# Substitutions in a minibinder against a polyketide cyclase family protein

The target was a polyketide cyclase/dehydrase/lipid transport protein from Streptosporangiales.

Target sequence: MHQVRTENHISASPEQVWKILCDFDAYGEWNPLVPRMRGTAVVGSRLTLPTAMWPGGRVFMPMRAIVEEATAPRRLAWRTTLLARGVGSSVHDFVLSPDAERGGTHLLHRETVTGAIAPMMWSMLRRFEPVFEQLNQALKRRAEGSA

Starting minibinder sequence: EKKELEELLEQFKKFEKMYKEAYKSAKDPKKKRKALLAYLVVKLMYRWTKKKLEEEIKKEEAKQ

All structures were predicted, and every binding outcome was computed from their interfaces rather than measured.

## The two helices and the N-terminus

Round 1 made the binder substitutions L8E and L37Y. Leu8, in helix 1, had packed against the target's Met53, Trp54 and Val59, and Leu37, in helix 2, against its Leu83 and Val87. Computed binding went down sharply, and the starting design remained the running best. The variant could not be placed reliably. A charge among nonpolar side chains was a plausible cause, though the bulkier tyrosine may have contributed.

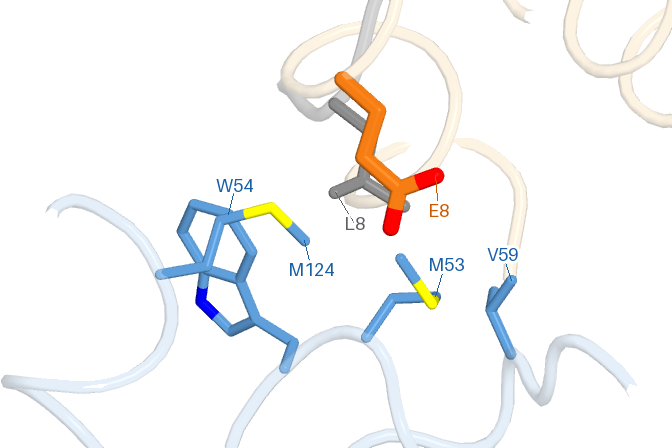
L8E is overlaid on the earlier pose, with the old side chain gray, the new one orange, and target Met53, Trp54, Val59 and Met124 blue. Here and below, any dashes link polar atoms that lie close in one sampled model; the text follows the consensus of the predictions, so the two can differ.

Round 2 paired Y19F with L37I. Tyr19, in helix 1, had touched target Ala116 and Ile117 and hydrogen-bonded to the Ala116 backbone, while Leu37 had met target Leu83 and Val87. The variant ranked worse and was dropped. Phe19 kept only Ile117 and Ile37 only Val87, and the binder's Val41 also lost Leu83. Both the missing hydroxyl and the altered branching probably loosened the fit.

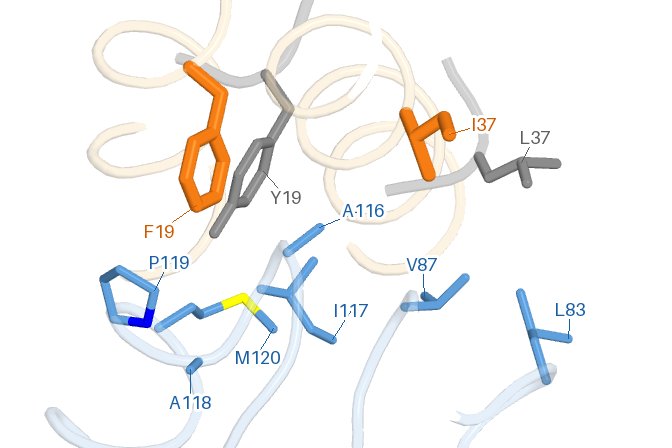
Y19F and L37I are shown with target Leu83, Val87, Ala116 and Ile117.

Round 3 introduced E1M, K2R and M18K. Glu1 had only grazed target Arg58 and Val59, and Lys2 and Met18, in helix 1, had no consistent partners. Computed binding went up, making this the running best. Met1 settled against Arg58 and Val59, Lys18 brushed target Pro119, and the binder's Glu7 gained target Trp54. The added packing may have helped, but no substitution was tested alone.

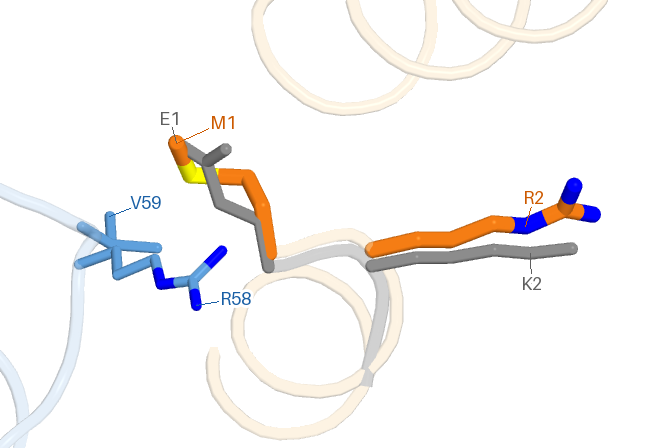
E1M and K2R appear with target Arg58 and Val59.

## The nonpolar face of the helix pair

In round 4, helix 2 received K31E and M45N. Lys31 had made no lasting contact, whereas Met45 had rested on target Met61 and Met120. The pair was predicted to impair binding severely and was discarded. No dependable pose emerged, possibly because a short, polar asparagine was a poor partner for the methionines.

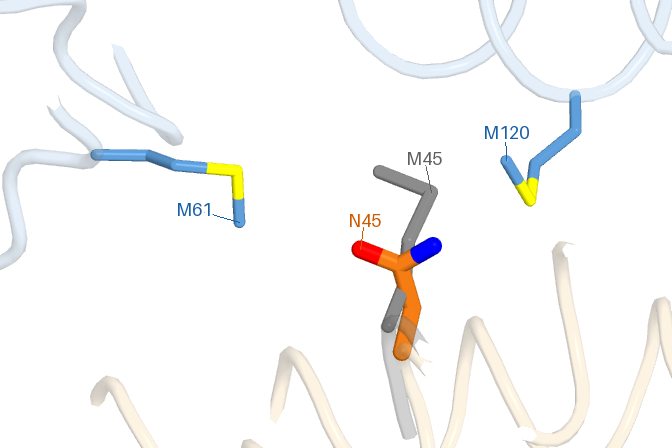
M45N is drawn with target Met61 and Met120.

Round 5 combined E7P, L8M and L37Y. On the target, Glu7 had touched Trp54; Leu8 had touched Met53, Trp54 and Val59; and Leu37, Leu83 and Val87. The design ranked far worse than the running best. Pro7 and Tyr37 kept their predecessors' partners, Met8 traded Val59 for target Met124, and the binder's Val42 lost target Met120. These modest shifts hardly explained the drop, although proline, which lacks a backbone NH, may have destabilized helix 1.

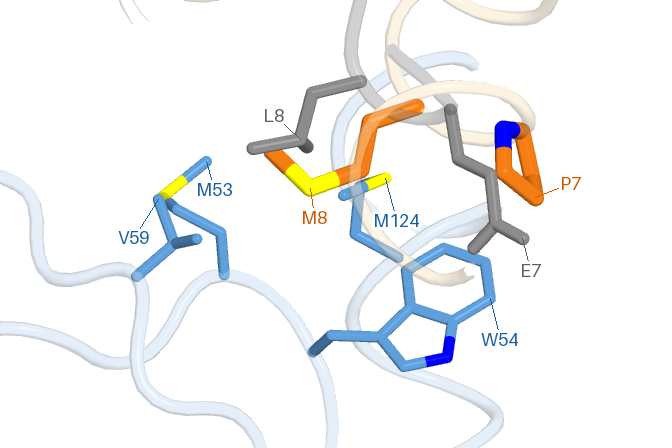
L8M and E7P are shown with target Met53, Trp54, Val59 and Met124.

Round 6 tried A38I and V41M in helix 2. Ala38 had lain just within reach of target Val87, Ala116 and Ile117, and Val41 had contacted target Leu83 and Val87. Computed binding fell steeply, so neither was kept. The binder's placement became uncertain, perhaps because larger side chains held the helix away from the target.

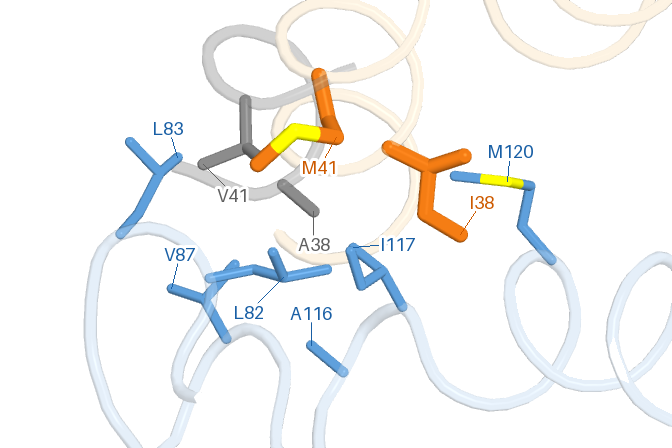
V41M and A38I appear with target Leu83, Val87, Ala116 and Ile117.

## Helix 1 and its neighbors

Round 7 made Q11R and Y19L. Gln11 had leaned on target Trp54, and Tyr19 had held the target's Ala116–Ile117 loop. The variant ranked far worse and was set aside. Arg11 still reached Trp54 but lay near the target's positive Arg127, and Leu19 only skimmed Ile117. The binder's Phe15 also lost target Pro119 and Ser123, and its Lys34 lost Ala116. Charge repulsion and a weaker hold on the loop could both have contributed.

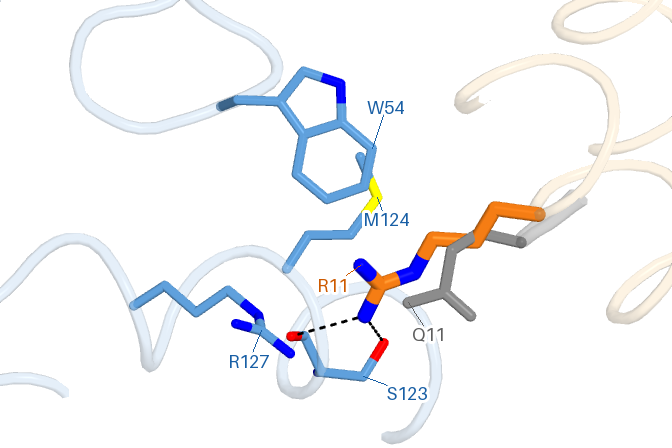
Q11R is drawn with target Trp54, Ser123, Met124 and Arg127.

Round 8 applied L8Q and Q11D to residues that had shared target Trp54, with Leu8 also touching Met53 and Val59 there. Predicted binding dropped far below the running best, and no trustworthy pose was found. As in round 1, a polar residue at position 8 probably suited this greasy patch poorly, though the aspartate's effect could not be separated.

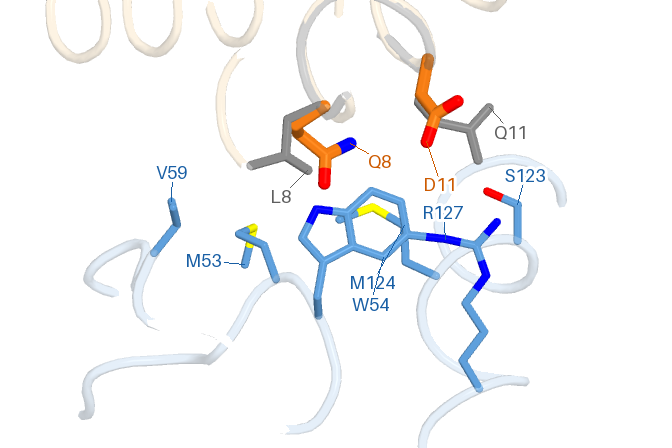
L8Q and Q11D are overlaid on the earlier pose with target Met53, Trp54, Val59 and Arg127.

Round 9 brought L5R in helix 1 and V42F in helix 2. Leu5 had contacted target Val59, and Val42 target Met120. The substitutions were predicted to impair binding greatly and were not retained. The complex was too uncertain to read, but arginine may have disturbed a nonpolar contact, and phenylalanine may have overfilled valine's space.

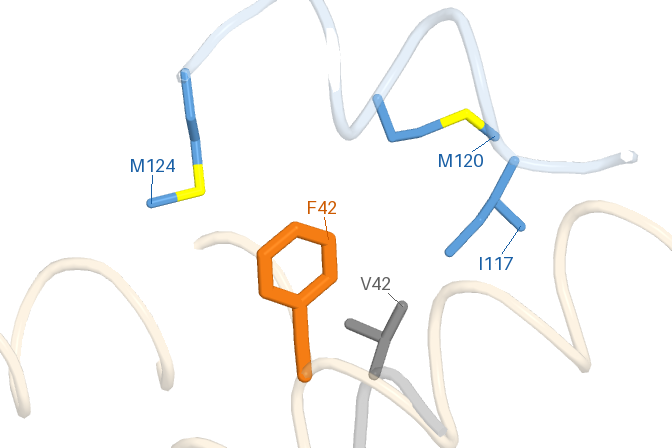
V42F is shown with target Ile117, Met120 and Met124.

Round 10 tested F15E and Y19D. Phe15 had lain against Pro119, Met120 and Ser123 of a target helix, and Tyr19 against the loop just before it. This design ranked far worse than the running best and had no reliable pose. Exchanging both rings for carboxylates likely removed packing surface and added charges that were costly to bury.

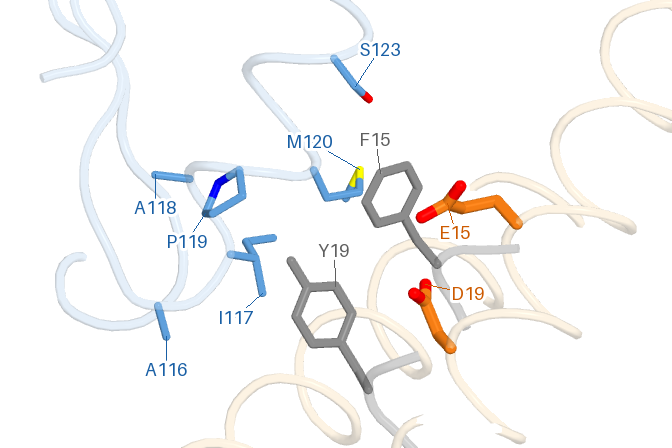
F15E and Y19D appear with target Ala116, Ile117, Pro119, Met120 and Ser123.

## Around the target's Ala116 and Met120

Round 11 joined F15Y to K34L. Phe15 had covered target Pro119, Met120 and Ser123, while Lys34, in helix 2, had touched target Ala116. The pair was predicted to improve binding and entered the running best. Tyr15 kept Pro119 and Met120, and Leu34 reached target Gly86 and Val87 as well as Ala116. The binder's Met1 and Leu5 gained target Trp54 and its Leu8 gained target Met124, although its Glu4 lost hydrogen bonds to the target backbone at Arg58 and Val59. Broader nonpolar packing may have outweighed that loss, but neither substitution could be credited alone.

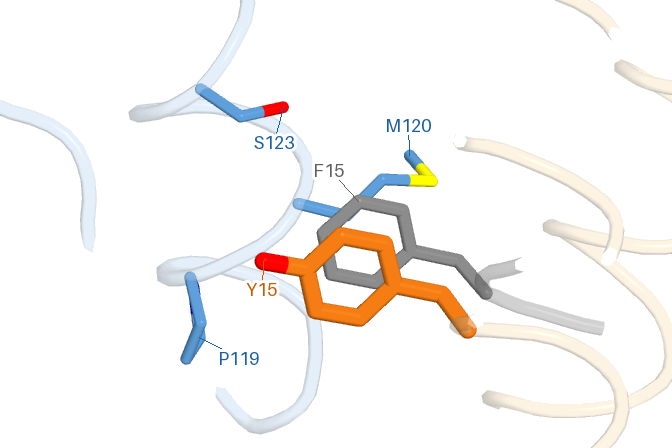
F15Y is drawn with target Pro119, Met120 and Ser123.

Round 12 made L34I and W48F in helix 2. Leu34 had bridged target Gly86, Val87 and Ala116, and Trp48 had spanned target Met53, Val59, Phe60 and Met61. Computed binding went down markedly, and the running best stood. Ile34 merely brushed Gly86 and Ala116, and Phe48 retained only Met61. The changed branching and smaller ring apparently weakened packing at widely separated points on the helix.

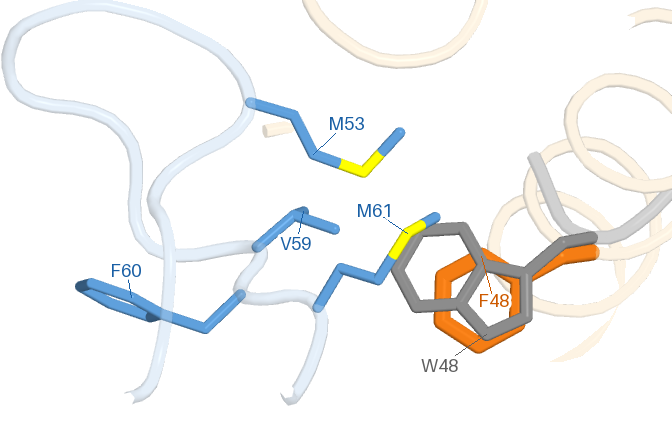
W48F is shown with target Met53, Val59, Phe60 and Met61.

Round 13 introduced F12L and Y15G in helix 1. Phe12 had nestled among target Met53, Met120 and Met124, and Tyr15 against target Pro119 and Met120. The variant ranked far worse and was dropped. It had no well-defined pose, plausibly because aromatic surface was lost and glycine made the helix less stable.

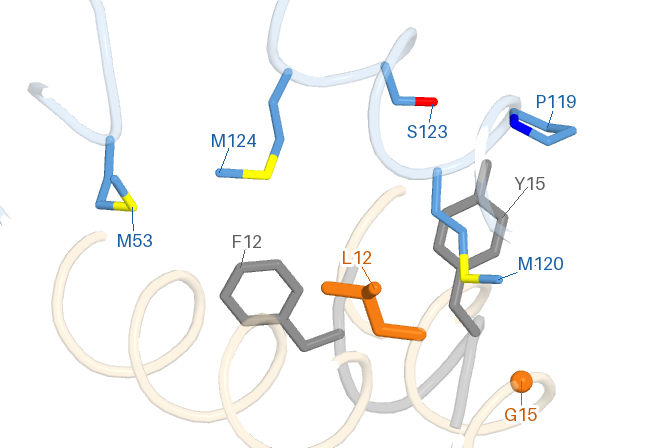
F12L and Y15G appear with target Met53, Pro119, Met120 and Met124.

## Helix 2 and the edges of the interface

Round 14 combined E4I with A38L. Glu4, early in helix 1, had touched target Trp54, and Ala38 had lightly met target Val87, Ala116 and Ile117. Predicted binding fell far short of the running best, with no credible placement. Together with round 6, this suggested little room at position 38, although both rounds carried another substitution.

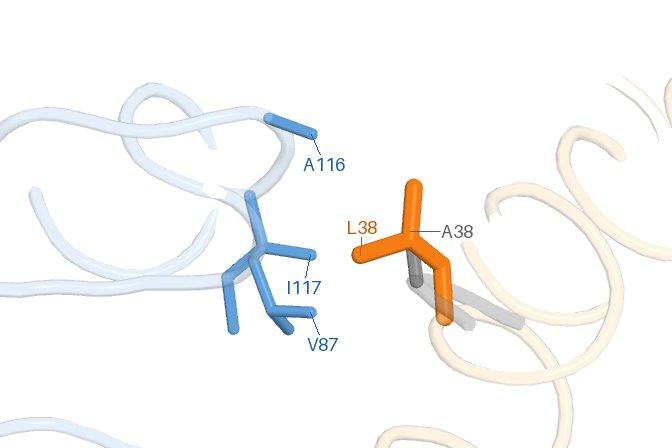
A38L is drawn with target Val87, Ala116 and Ile117.

Round 15 tried M1A and L37V. Met1 had contacted target Trp54, Arg58 and Val59, and Leu37 target Leu83 and Val87. The pair was predicted to impair binding strongly and was discarded. Ala1 only grazed Arg58 and Val59, and Val37 lost Leu83, as isoleucine had. The binder's Leu8 and Trp48 also lost target Met124 and Phe60, respectively. The shorter side chains probably lacked the necessary reach.

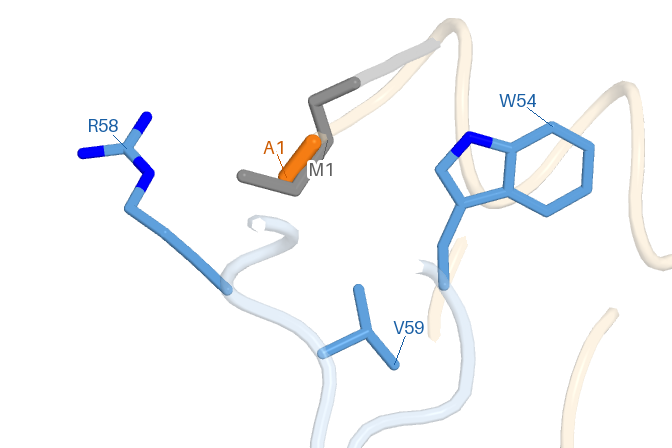
M1A is shown with target Trp54, Arg58 and Val59.

Round 16 made Y19F, L34E and M45L. On the target, Tyr19 had hydrogen-bonded to Ala116, Leu34 had covered Gly86, Val87 and Ala116, and Met45 had touched Met61 and Met120. The design ranked worse and was not kept. Phe19 again held only target Ile117, Glu34 scarcely reached Ala116, and Leu45 lost Met120. The binder's Glu4 regained its hydrogen bonds, while the packing that its Met1, Leu5 and Leu8 had gained in round 11 disappeared. Those bonds seemingly could not offset the losses.

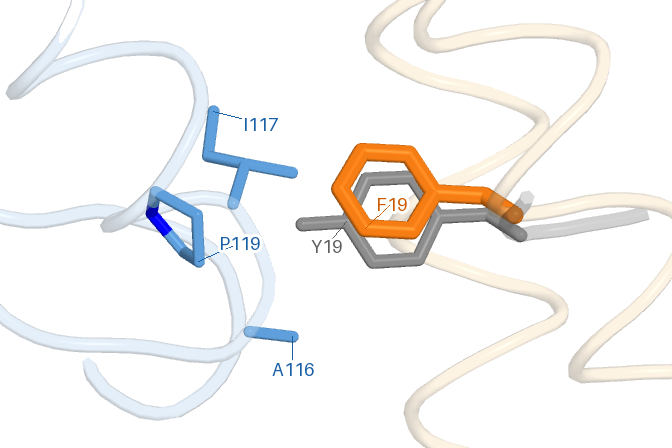
Y19F appears with target Ala116, Ile117 and Pro119.

Round 17 paired M1E with M45F. Met1 had rested on target Trp54, Arg58 and Val59, and Met45 on target Met61 and Met120. Computed binding went up, giving a new running best. Glu1 kept Trp54, formed a salt bridge with Arg58 and hydrogen-bonded to that residue's backbone. Phe45 kept both methionines and added target Leu82. Either the charge pairing or the broader ring could have helped. Since Glu1 had been removed in an earlier improvement, its value may have depended on context.

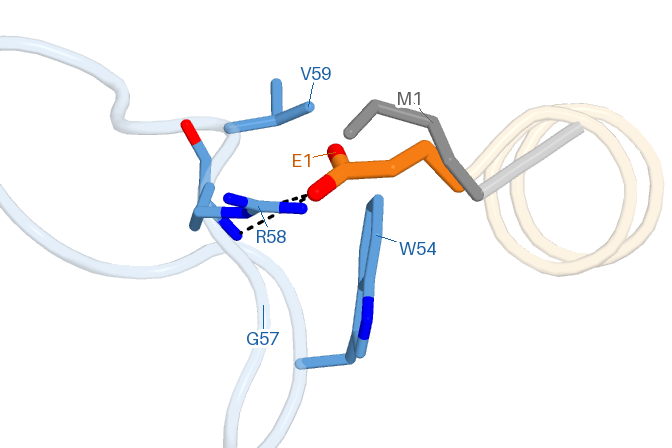
M1E is drawn with target Trp54, Gly57, Arg58 and Val59.

Round 18 tested Y15F, A38Q and F45T. Tyr15 had packed against target Pro119 and Met120, by now also hydrogen-bonding to the Pro119 backbone. Ala38 had skimmed target Val87, Ala116 and Ile117, and Phe45 had met target Met61, Leu82 and Met120. The variant ranked far worse, leaving the running best unchanged. No reliable pose resulted, and a lost hydrogen bond, crowding at position 38 and reduced packing at 45 were all possible causes.

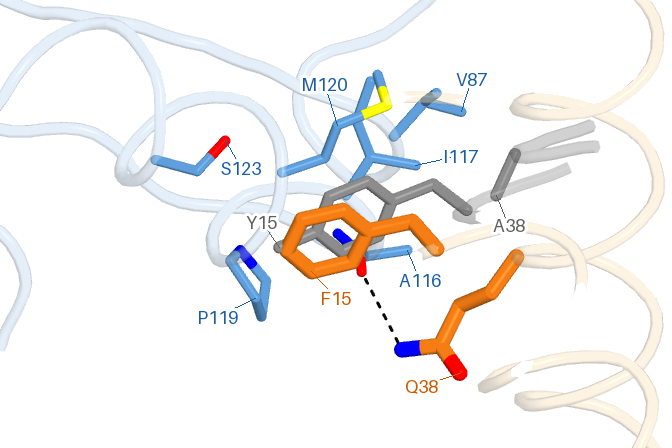
Y15F and A38Q are shown with target Val87, Ala116, Ile117, Pro119 and Met120.

## The whole interface

The best design overall came from round 17. It carried K2R, F15Y, M18K, K34L and M45F, had a confidently predicted interface, and ranked far better than the start.

Final sequence: ERKELEELLEQFKKYEKKYKEAYKSAKDPKKKRLALLAYLVVKLFYRWTKKKLEEEIKKEEAKQ

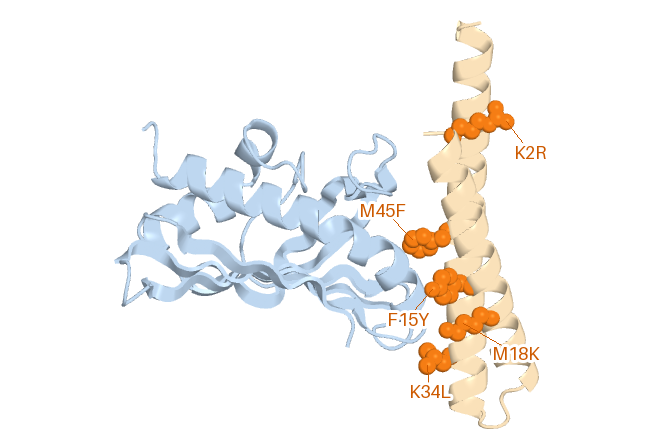
The final complex is shown with the target pale blue, the binder pale orange, and side chains that differ from the start as orange spheres.

The predictions favored a broad nonpolar face with a few polar contacts, although substitutions always came in groups, so preferences at single positions remained inferences. On binder helix 1, they favored leucines at 5 and 8 against target Trp54, phenylalanine at 12 among the target's methionines, and tyrosines at 15 and 19, which combined packing with hydrogen bonds to the target backbone.

On helix 2, they favored leucines at 34 and 37 around target Val87, a small alanine at 38, compact valines at 41 and 42, and large aromatics at 45 and 48 over target Met61. Binder position 1 accommodated either methionine or glutamate beside target Arg58.

The predictions argued against charged or small polar residues at binder positions 8, 15, 19 and 45, extra bulk at 38, 41 and 42, and β-branched side chains at 34 and 37. They also disfavored designs that shrank the interface aromatics, put proline or glycine into helix 1, or brought a positive charge near target Arg127.